Biochemist: The target is the Brassica protein BnaC09g52760D.

Target sequence: MIWLNSWTKLQRPLTLPSLLLKKNLLSIAYKNFIAGRRASLKRIRSIEKKETKKGNTDNVSFIKDHRVKIETEINNICDRIFNLIDSHLLPNASTDDSKVFYLKMKGDYHRYLFYSKTGAARVQAVKDTLEIYKSAQVIALNLPSTDIPRLGLALNLSLFYYETLMSTKVACLTAKEKYDCDDAGRLTMRQSLNYTQ

Starting minibinder: MSKEKKEKKEEKILKGIAKRIKKLAKDFRGEDEEILDELEELSDSGDSEEQAKKIEKFAKKWEKLNKQAKKIMEKAEELLD

Predicted complex (target, then binder):
Amino acid sequence: MIWLNSWTKLQRPLTLPSLLLKKNLLSIAYKNFIAGRRASLKRIRSIEKKETKKGNTDNVSFIKDHRVKIETEINNICDRIFNLIDSHLLPNASTDDSKVFYLKMKGDYHRYLFYSKTGAARVQAVKDTLEIYKSAQVIALNLPSTDIPRLGLALNLSLFYYETLMSTKVACLTAKEKYDCDDAGRLTMRQSLNYTQ
Amino acid sequence: MSKEKKEKKEEKILKGIAKRIKKLAKDFRGEDEEILDELEELSDSGDSEEQAKKIEKFAKKWEKLNKQAKKIMEKAEELLD
Repeated sequence: MIWLNSWTKLQRPLTLPSLLLKKNLLSIAYKNFIAGRRASLKRIRSIEKKETKKGNTDNVSFIKDHRVKIETEINNICDRIFNLIDSHLLPNASTDDSKVFYLKMKGDYHRYLFYSKTGAARVQAVKDTLEIYKSAQVIALNLPSTDIPRLGLALNLSLFYYETLMSTKVACLTAKEKYDCDDAGRLTMRQSLNYTQ
Repeated sequence: MSKEKKEKKEEKILKGIAKRIKKLAKDFRGEDEEILDELEELSDSGDSEEQAKKIEKFAKKWEKLNKQAKKIMEKAEELLD
């Protein structure tokens, strides 16, 4: 993997402002490319469902071909970020803040795979997503309750419970913990939403 | 070059890459929306060959943008954590 070797050389220590900028660029890069494909996947599934009810098998086949391309790109983006996080970013993370940031990101992309899967693969994706988020949560306990990665993790984990496990009570308690720890309300909520992707 | 000057140069490069990523993502989304629009109208159109040609044209652009996105991602990963 040529880009992995180059990435390893770029992992040398930089100043704190540069490290923050690098993490933000990484988040922006993957968020921008995955979000569009996730939106497309949701829309094409709706188109496929409607066309399937009409019984036009040629149209459904044509729609399926593009859906598979979208699903393939989602898998490729996720596999790329998993490899980067596991092989380089986490091993070289020196602070709990960075570890929580990268583990939350890994959990977020496992959650995106969950949305693209059905049947037994979907059940496994729920398990994988929870395992990663919980590992991040253990480390996040070492951080202040106002820490941005910690708050973002709590929000995304609560959303995951709501969307997948239908546990409204657990999701509300996780979100309430976030609000109770935040004197800067709306500003912190907006910053936390940047981490909810 | 001083430490502060090196940091400002790296920051400028990273911000430039971020702009390119956002533009590529926007362009990709535009081509994908064109494909999805045509797919949604398949049952309503009387000229399915014309629709197939449009979708193929947009799909070729879609694939080209994916290759460009892959290259800029590699570049960003070379510069970032």

All structures and binding changes here are computed predictions, not measurements.

What comes of swapping the binder's E to W at position 77 and L to I at position 79?

Structural biologist: In helix 2, E77 hydrogen-bonds to target Y30, salt-bridges R80 and touches L84, while L79's backbone bonds to target K22. The variant scores far below the start, with no reliable placement on the target. Losing the glutamate's polar contacts may be responsible, but neither swap is isolated.

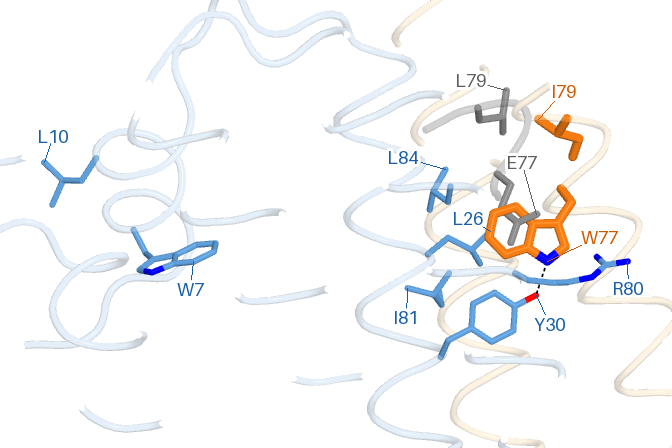
E to W at position 77 and L to I at position 79 near target Y30, R80 and L84, with old side chains gray, new ones orange and target residues blue. In every panel, a dashed line is a polar contact in that particular model; the text goes by what most predictions agree on, which may be fewer bonds.

Biochemist: And I to L at position 17 with L to R at position 42?

Structural biologist: I17 has no steady partner, and L42, in the binder's loop, rests against target N59, F62 and I63. The pair is expected to hurt. The bound arrangement is uncertain, but arginine may suit that largely nonpolar patch poorly.

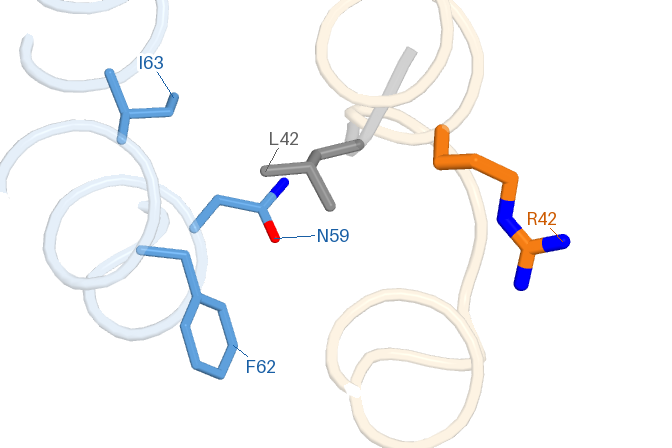
L to R at position 42, beside target N59, F62 and I63.

Biochemist: What about R to F at position 29 and L to V at position 36?

Structural biologist: In helix 1, R29 hydrogen-bonds to the target's S40 and G36 backbone, and L36 contacts target S40, R43, I44 and I47. This is computed to be strongly unfavorable, leaving no dependable complex. Phenylalanine cannot make those bonds and valine has less reach, so either could matter.

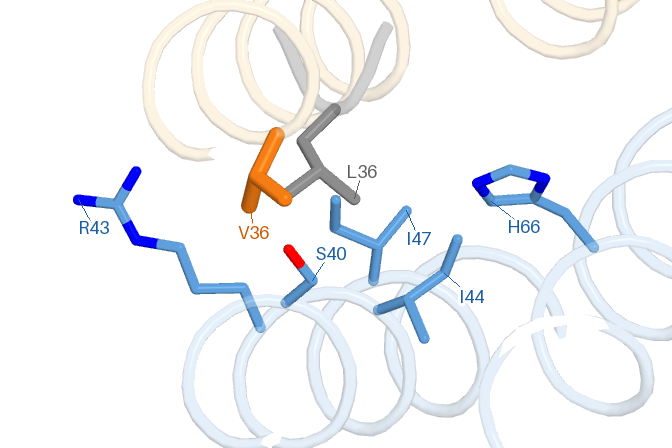
L to V at position 36, among target S40, R43, I44 and I47.

Biochemist: S to A at position 43, alone?

Structural biologist: This loop serine touches and hydrogen-bonds to target K54. The swap is predicted to impair binding severely, and the binder's placement becomes uncertain. The starting design probably depends on that hydroxyl.

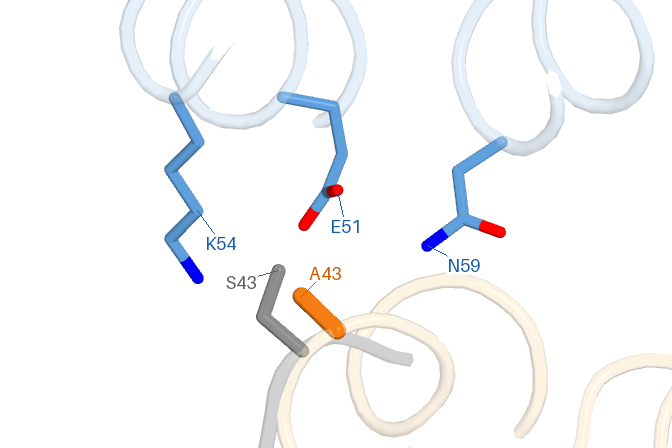
S to A at position 43, near target E51, K54 and N59.

Biochemist: How does L to E at position 39 fare?

Structural biologist: L39, in helix 1, nestles against target F62, I63 and H66. The variant scores far below the start. No trustworthy structure emerges, but burying a charge there is probably costly.

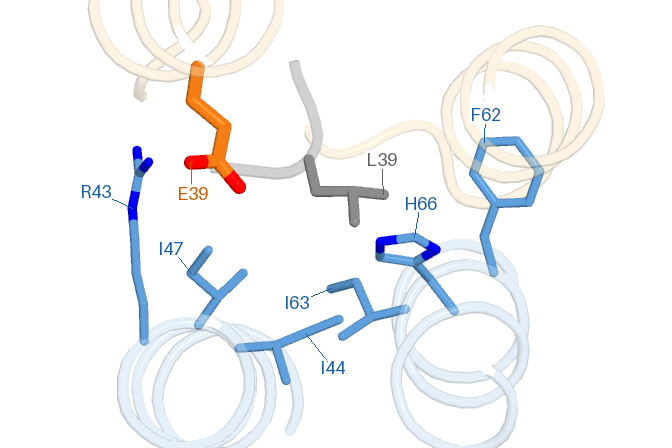
L to E at position 39, overlaid on the earlier pose near target F62, I63 and H66.

Biochemist: And A to I at position 76?

Structural biologist: A76, in helix 2, makes no consistent contact. The swap is predicted to improve binding greatly, and this becomes the working design. Isoleucine reaches target L25 and L26, likely filling a hydrophobic space that alanine leaves empty. Binder I21, W62 and M73 also gain contacts.

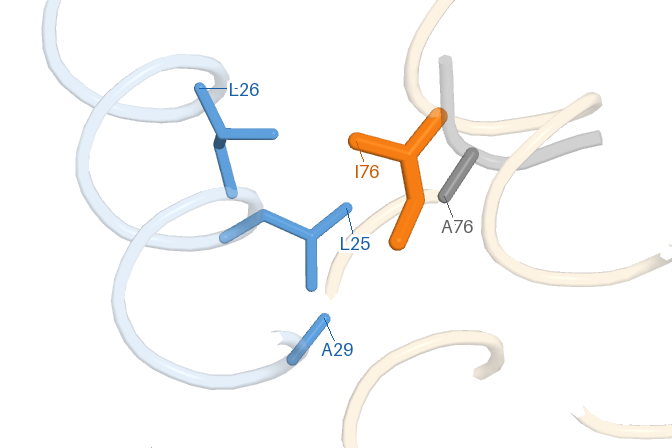
A to I at position 76, beside target L25, L26 and A29.

Biochemist: What of D to Q at position 37 with L to F at position 42?

Structural biologist: D37, in helix 1, salt-bridges target R43, and L42 lies against target N59, F62 and I63. The variant scores far below the working design and cannot be placed reliably. The lost charge, the bulky ring or both could explain it.

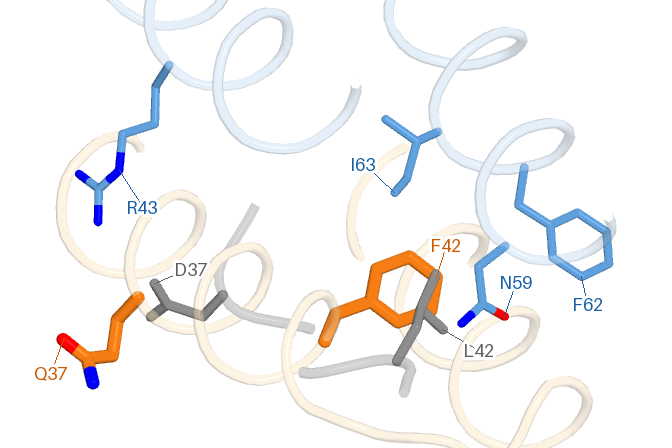
D to Q at position 37 and L to F at position 42, with target R43, N59, F62 and I63.

Biochemist: F to W at position 28 and L to Q at position 39?

Structural biologist: F28, in helix 1, leans on target R37, and L39 on target F62, I63 and H66. These swaps are expected to hurt badly. The binder shifts, with tryptophan meeting target G36 and R37, and glutamine leaving the old patch for target I47. That patch may again disfavor a polar residue, though tryptophan could contribute.

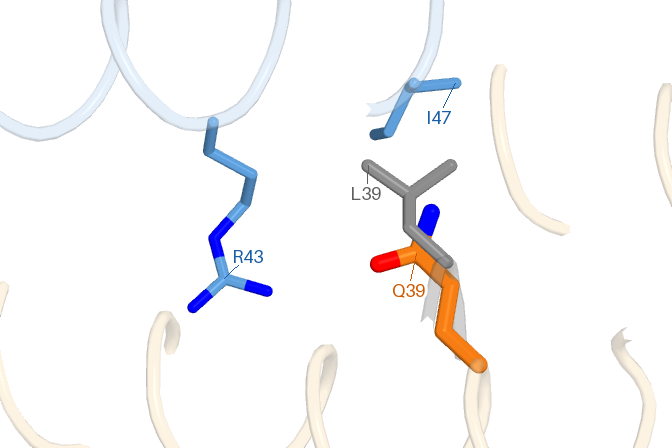
L to Q at position 39 near target R43 and I47, with the old binder overlaid on the new pose.

Biochemist: How about D to L at position 32 and N to Y at position 66?

Structural biologist: D32, in helix 1, hydrogen-bonds to target S40 and H66. N66, in helix 2, bonds to target R37 and touches E73. The combination is computed to be highly unfavorable. With no credible pose, I can only infer that larger, less polar side chains disrupt those bonds.

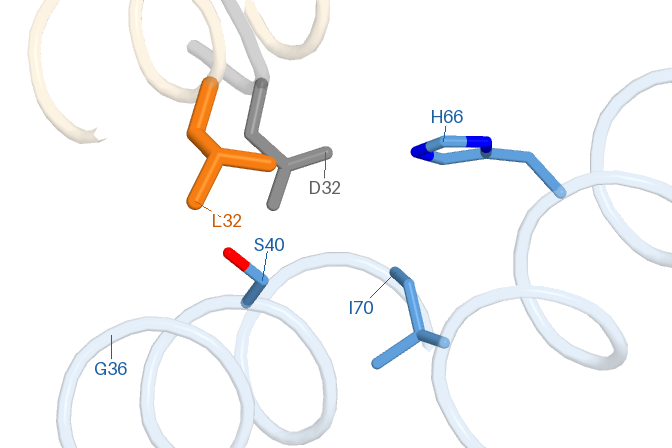
D to L at position 32, overlaid on the earlier pose near target S40 and H66.

Biochemist: And L to M at position 14 with D to K at position 47?

Structural biologist: Binder L14, in helix 1, contacts target L21, K22 and L25, while the loop's D47 has no regular partner. The pair is expected to help and joins the working design. Methionine keeps the same neighbors, and lysine lies against target F62. Binder D44 now hydrogen-bonds to target N56, and the backbone of binder S43 to target N59. A better-seated loop is plausible, though neither swap can claim the gain alone.

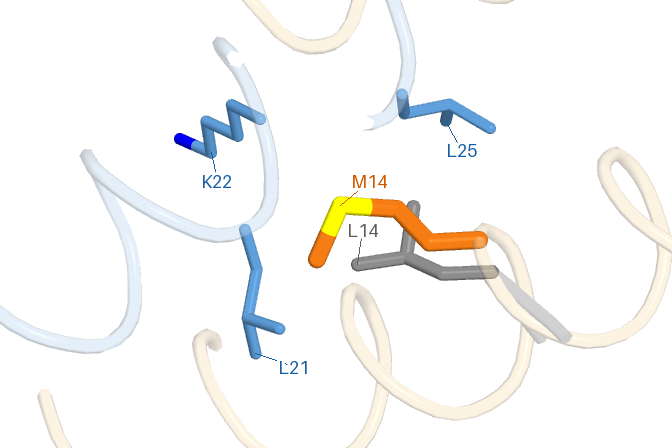
L to M at position 14, against target L21, K22 and L25.

Biochemist: What about A to M at position 69 and L to F at position 80?

Structural biologist: In helix 2, A69 touches target F33, and L80 touches target K22, L26 and L89. The variant scores above the working design and replaces it. Methionine adds target I77, and phenylalanine adds target K23 plus a backbone hydrogen bond to H88. Together they probably cover more nonpolar surface, outweighing binder E77's lost bond to target Y30.

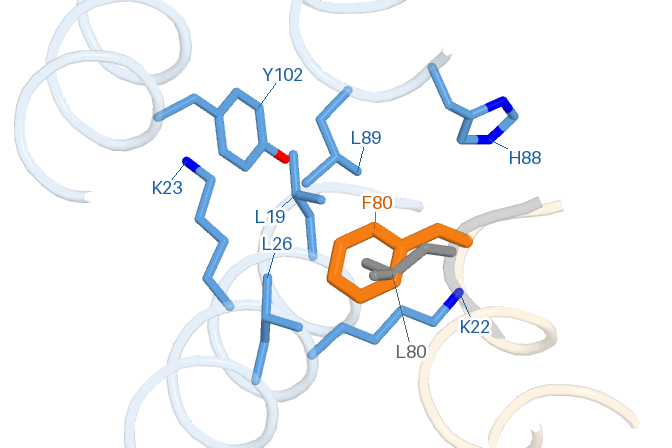
L to F at position 80, among target K22, K23, L26, H88 and L89.

Biochemist: A to Y at position 18, together with S to A at position 43?

Structural biologist: A18, in helix 1, grazes target L25, and S43 bonds through its backbone to target N59. The variant scores about level and is not kept. Tyrosine contacts target L25 and I28, while some contacts elsewhere disappear. Alanine preserves the backbone bond, which may explain why it is tolerated now, unlike when serine bonds to target K54.

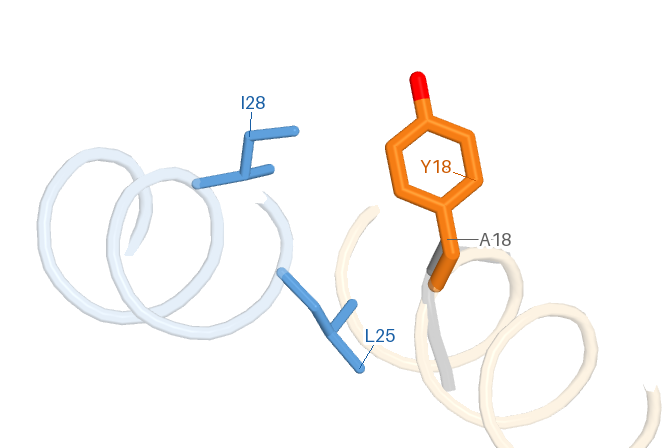
A to Y at position 18, beside target L25 and I28.

Biochemist: And L to V at position 39 with L to E at position 79?

Structural biologist: L39 contacts target F62, I63 and H66, and L79 touches target K22 and bonds to it through the backbone. The pair is predicted to impair binding sharply. Valine loses target H66. Glutamate keeps the old contacts and adds target L16, but binder E10 loses its salt bridge to target K22. Valine may be too short, or the new acid may disturb that lysine.

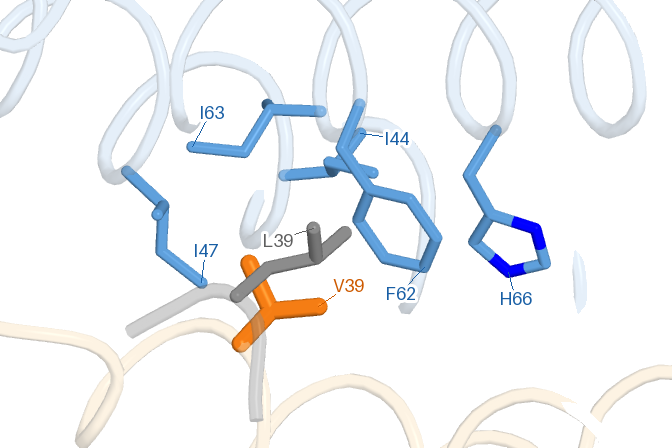
L to V at position 39, near target F62, I63 and H66.

Biochemist: What does W to L at position 62 do?

Structural biologist: W62, in helix 2, lies across target H66, K69 and E73. The swap is computed to be roughly neutral, so tryptophan stays. Leucine holds no steady contact, and the contacts don't explain why that costs so little.

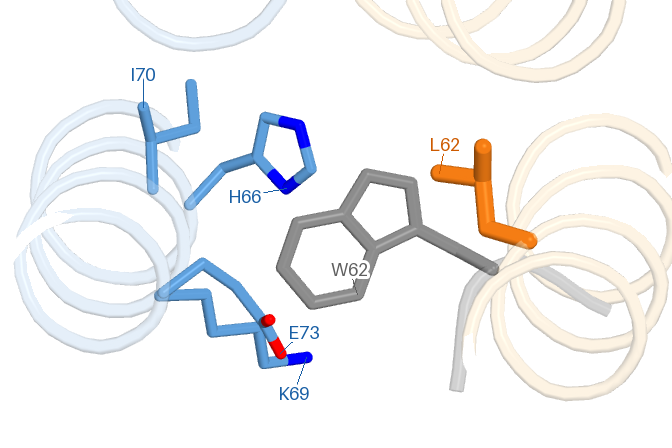
W to L at position 62, near target H66, K69, I70 and E73.

Biochemist: D to N at position 81?

Structural biologist: The binder's terminal aspartate only brushes target H88. Predicted binding is essentially unchanged, and the swap is dropped. Asparagine is equally peripheral, suggesting this charge matters little.

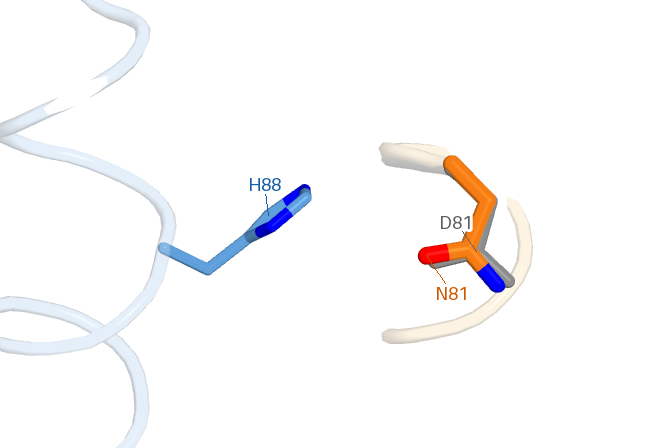
D to N at position 81, beside target H88.

Biochemist: How about E to N at position 33?

Structural biologist: In the working design, E33 of helix 1 just skims target R43. The variant scores about the same and is not adopted. Asparagine hydrogen-bonds to that arginine, perhaps merely making up for lost charge attraction.

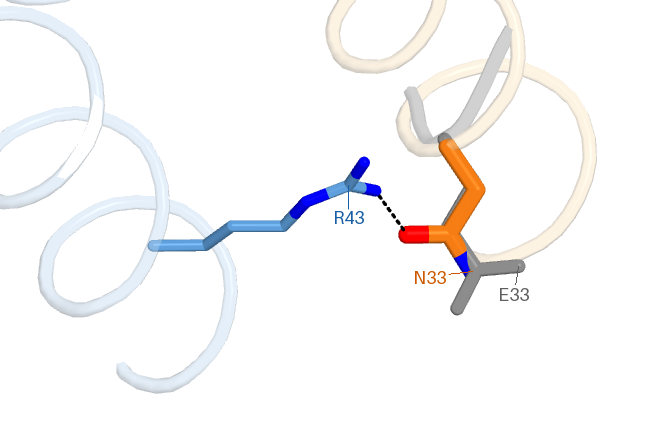
E to N at position 33, beside target R43.

Biochemist: And L to E at position 39 with M to R at position 73?

Structural biologist: L39 sits on target F62, I63 and H66, and M73, in helix 2, on target Y30, F33, I77 and R80. The pair is expected to hurt greatly. The binder shifts, leaving glutamate in faint contact with target I47 and K50. Arginine salt-bridges target E73 but loses I77 and sits near the like-charged R80. The glutamate swap is damaging alone in the starting design, so it may suffice here.

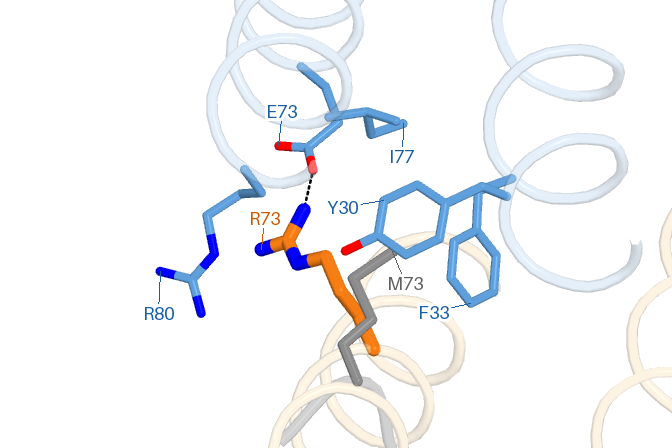
M to R at position 73, among target Y30, F33, E73, I77 and R80.

Biochemist: Which design comes out best overall?

Structural biologist: The one combining L to M at position 14, D to K at position 47, A to M at position 69, A to I at position 76 and L to F at position 80. It scores far above the start, with a confidently predicted interface.

Final sequence: MSKEKKEKKEEKIMKGIAKRIKKLAKDFRGEDEEILDELEELSDSGKSEEQAKKIEKFAKKWEKLNKQMKKIMEKIEELFD

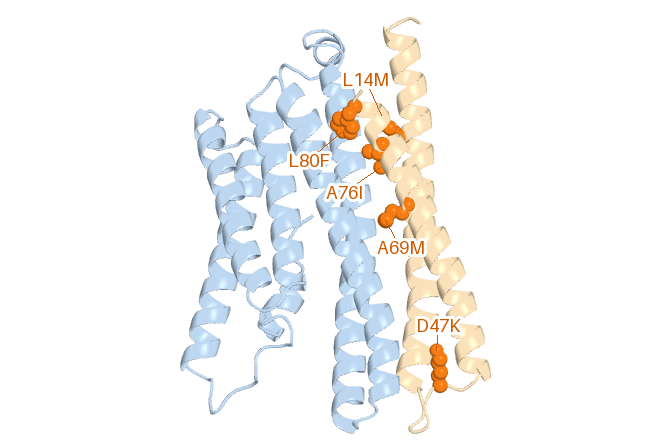
The whole final complex, with the target pale blue, the binder pale orange and side chains that differ from the start as orange spheres.

Biochemist: What does this target want from a binder?

Structural biologist: The predictions favor substantial hydrophobic side chains along helix 2. The clearest case is binder I76 against target L25 and L26, with binder M69 and F80 supported as a pair. They also favor leucine at binder position 39, against target F62, I63 and H66, and binder M14 together with K47 in the loop.

Around these, they favor keeping the binder's nonpolar L36, L42 and M73, its hydrogen-bonding D32 and N66, and its acids D37 and E77 facing target R43 and R80, although that evidence comes from paired swaps. Binder positions 33, 62 and 81 tolerate the replacements tried. The changes to avoid are a charge at position 39, probably a polar or shorter residue there too, and removing the hydroxyl of binder S43 while it bonds to target K54.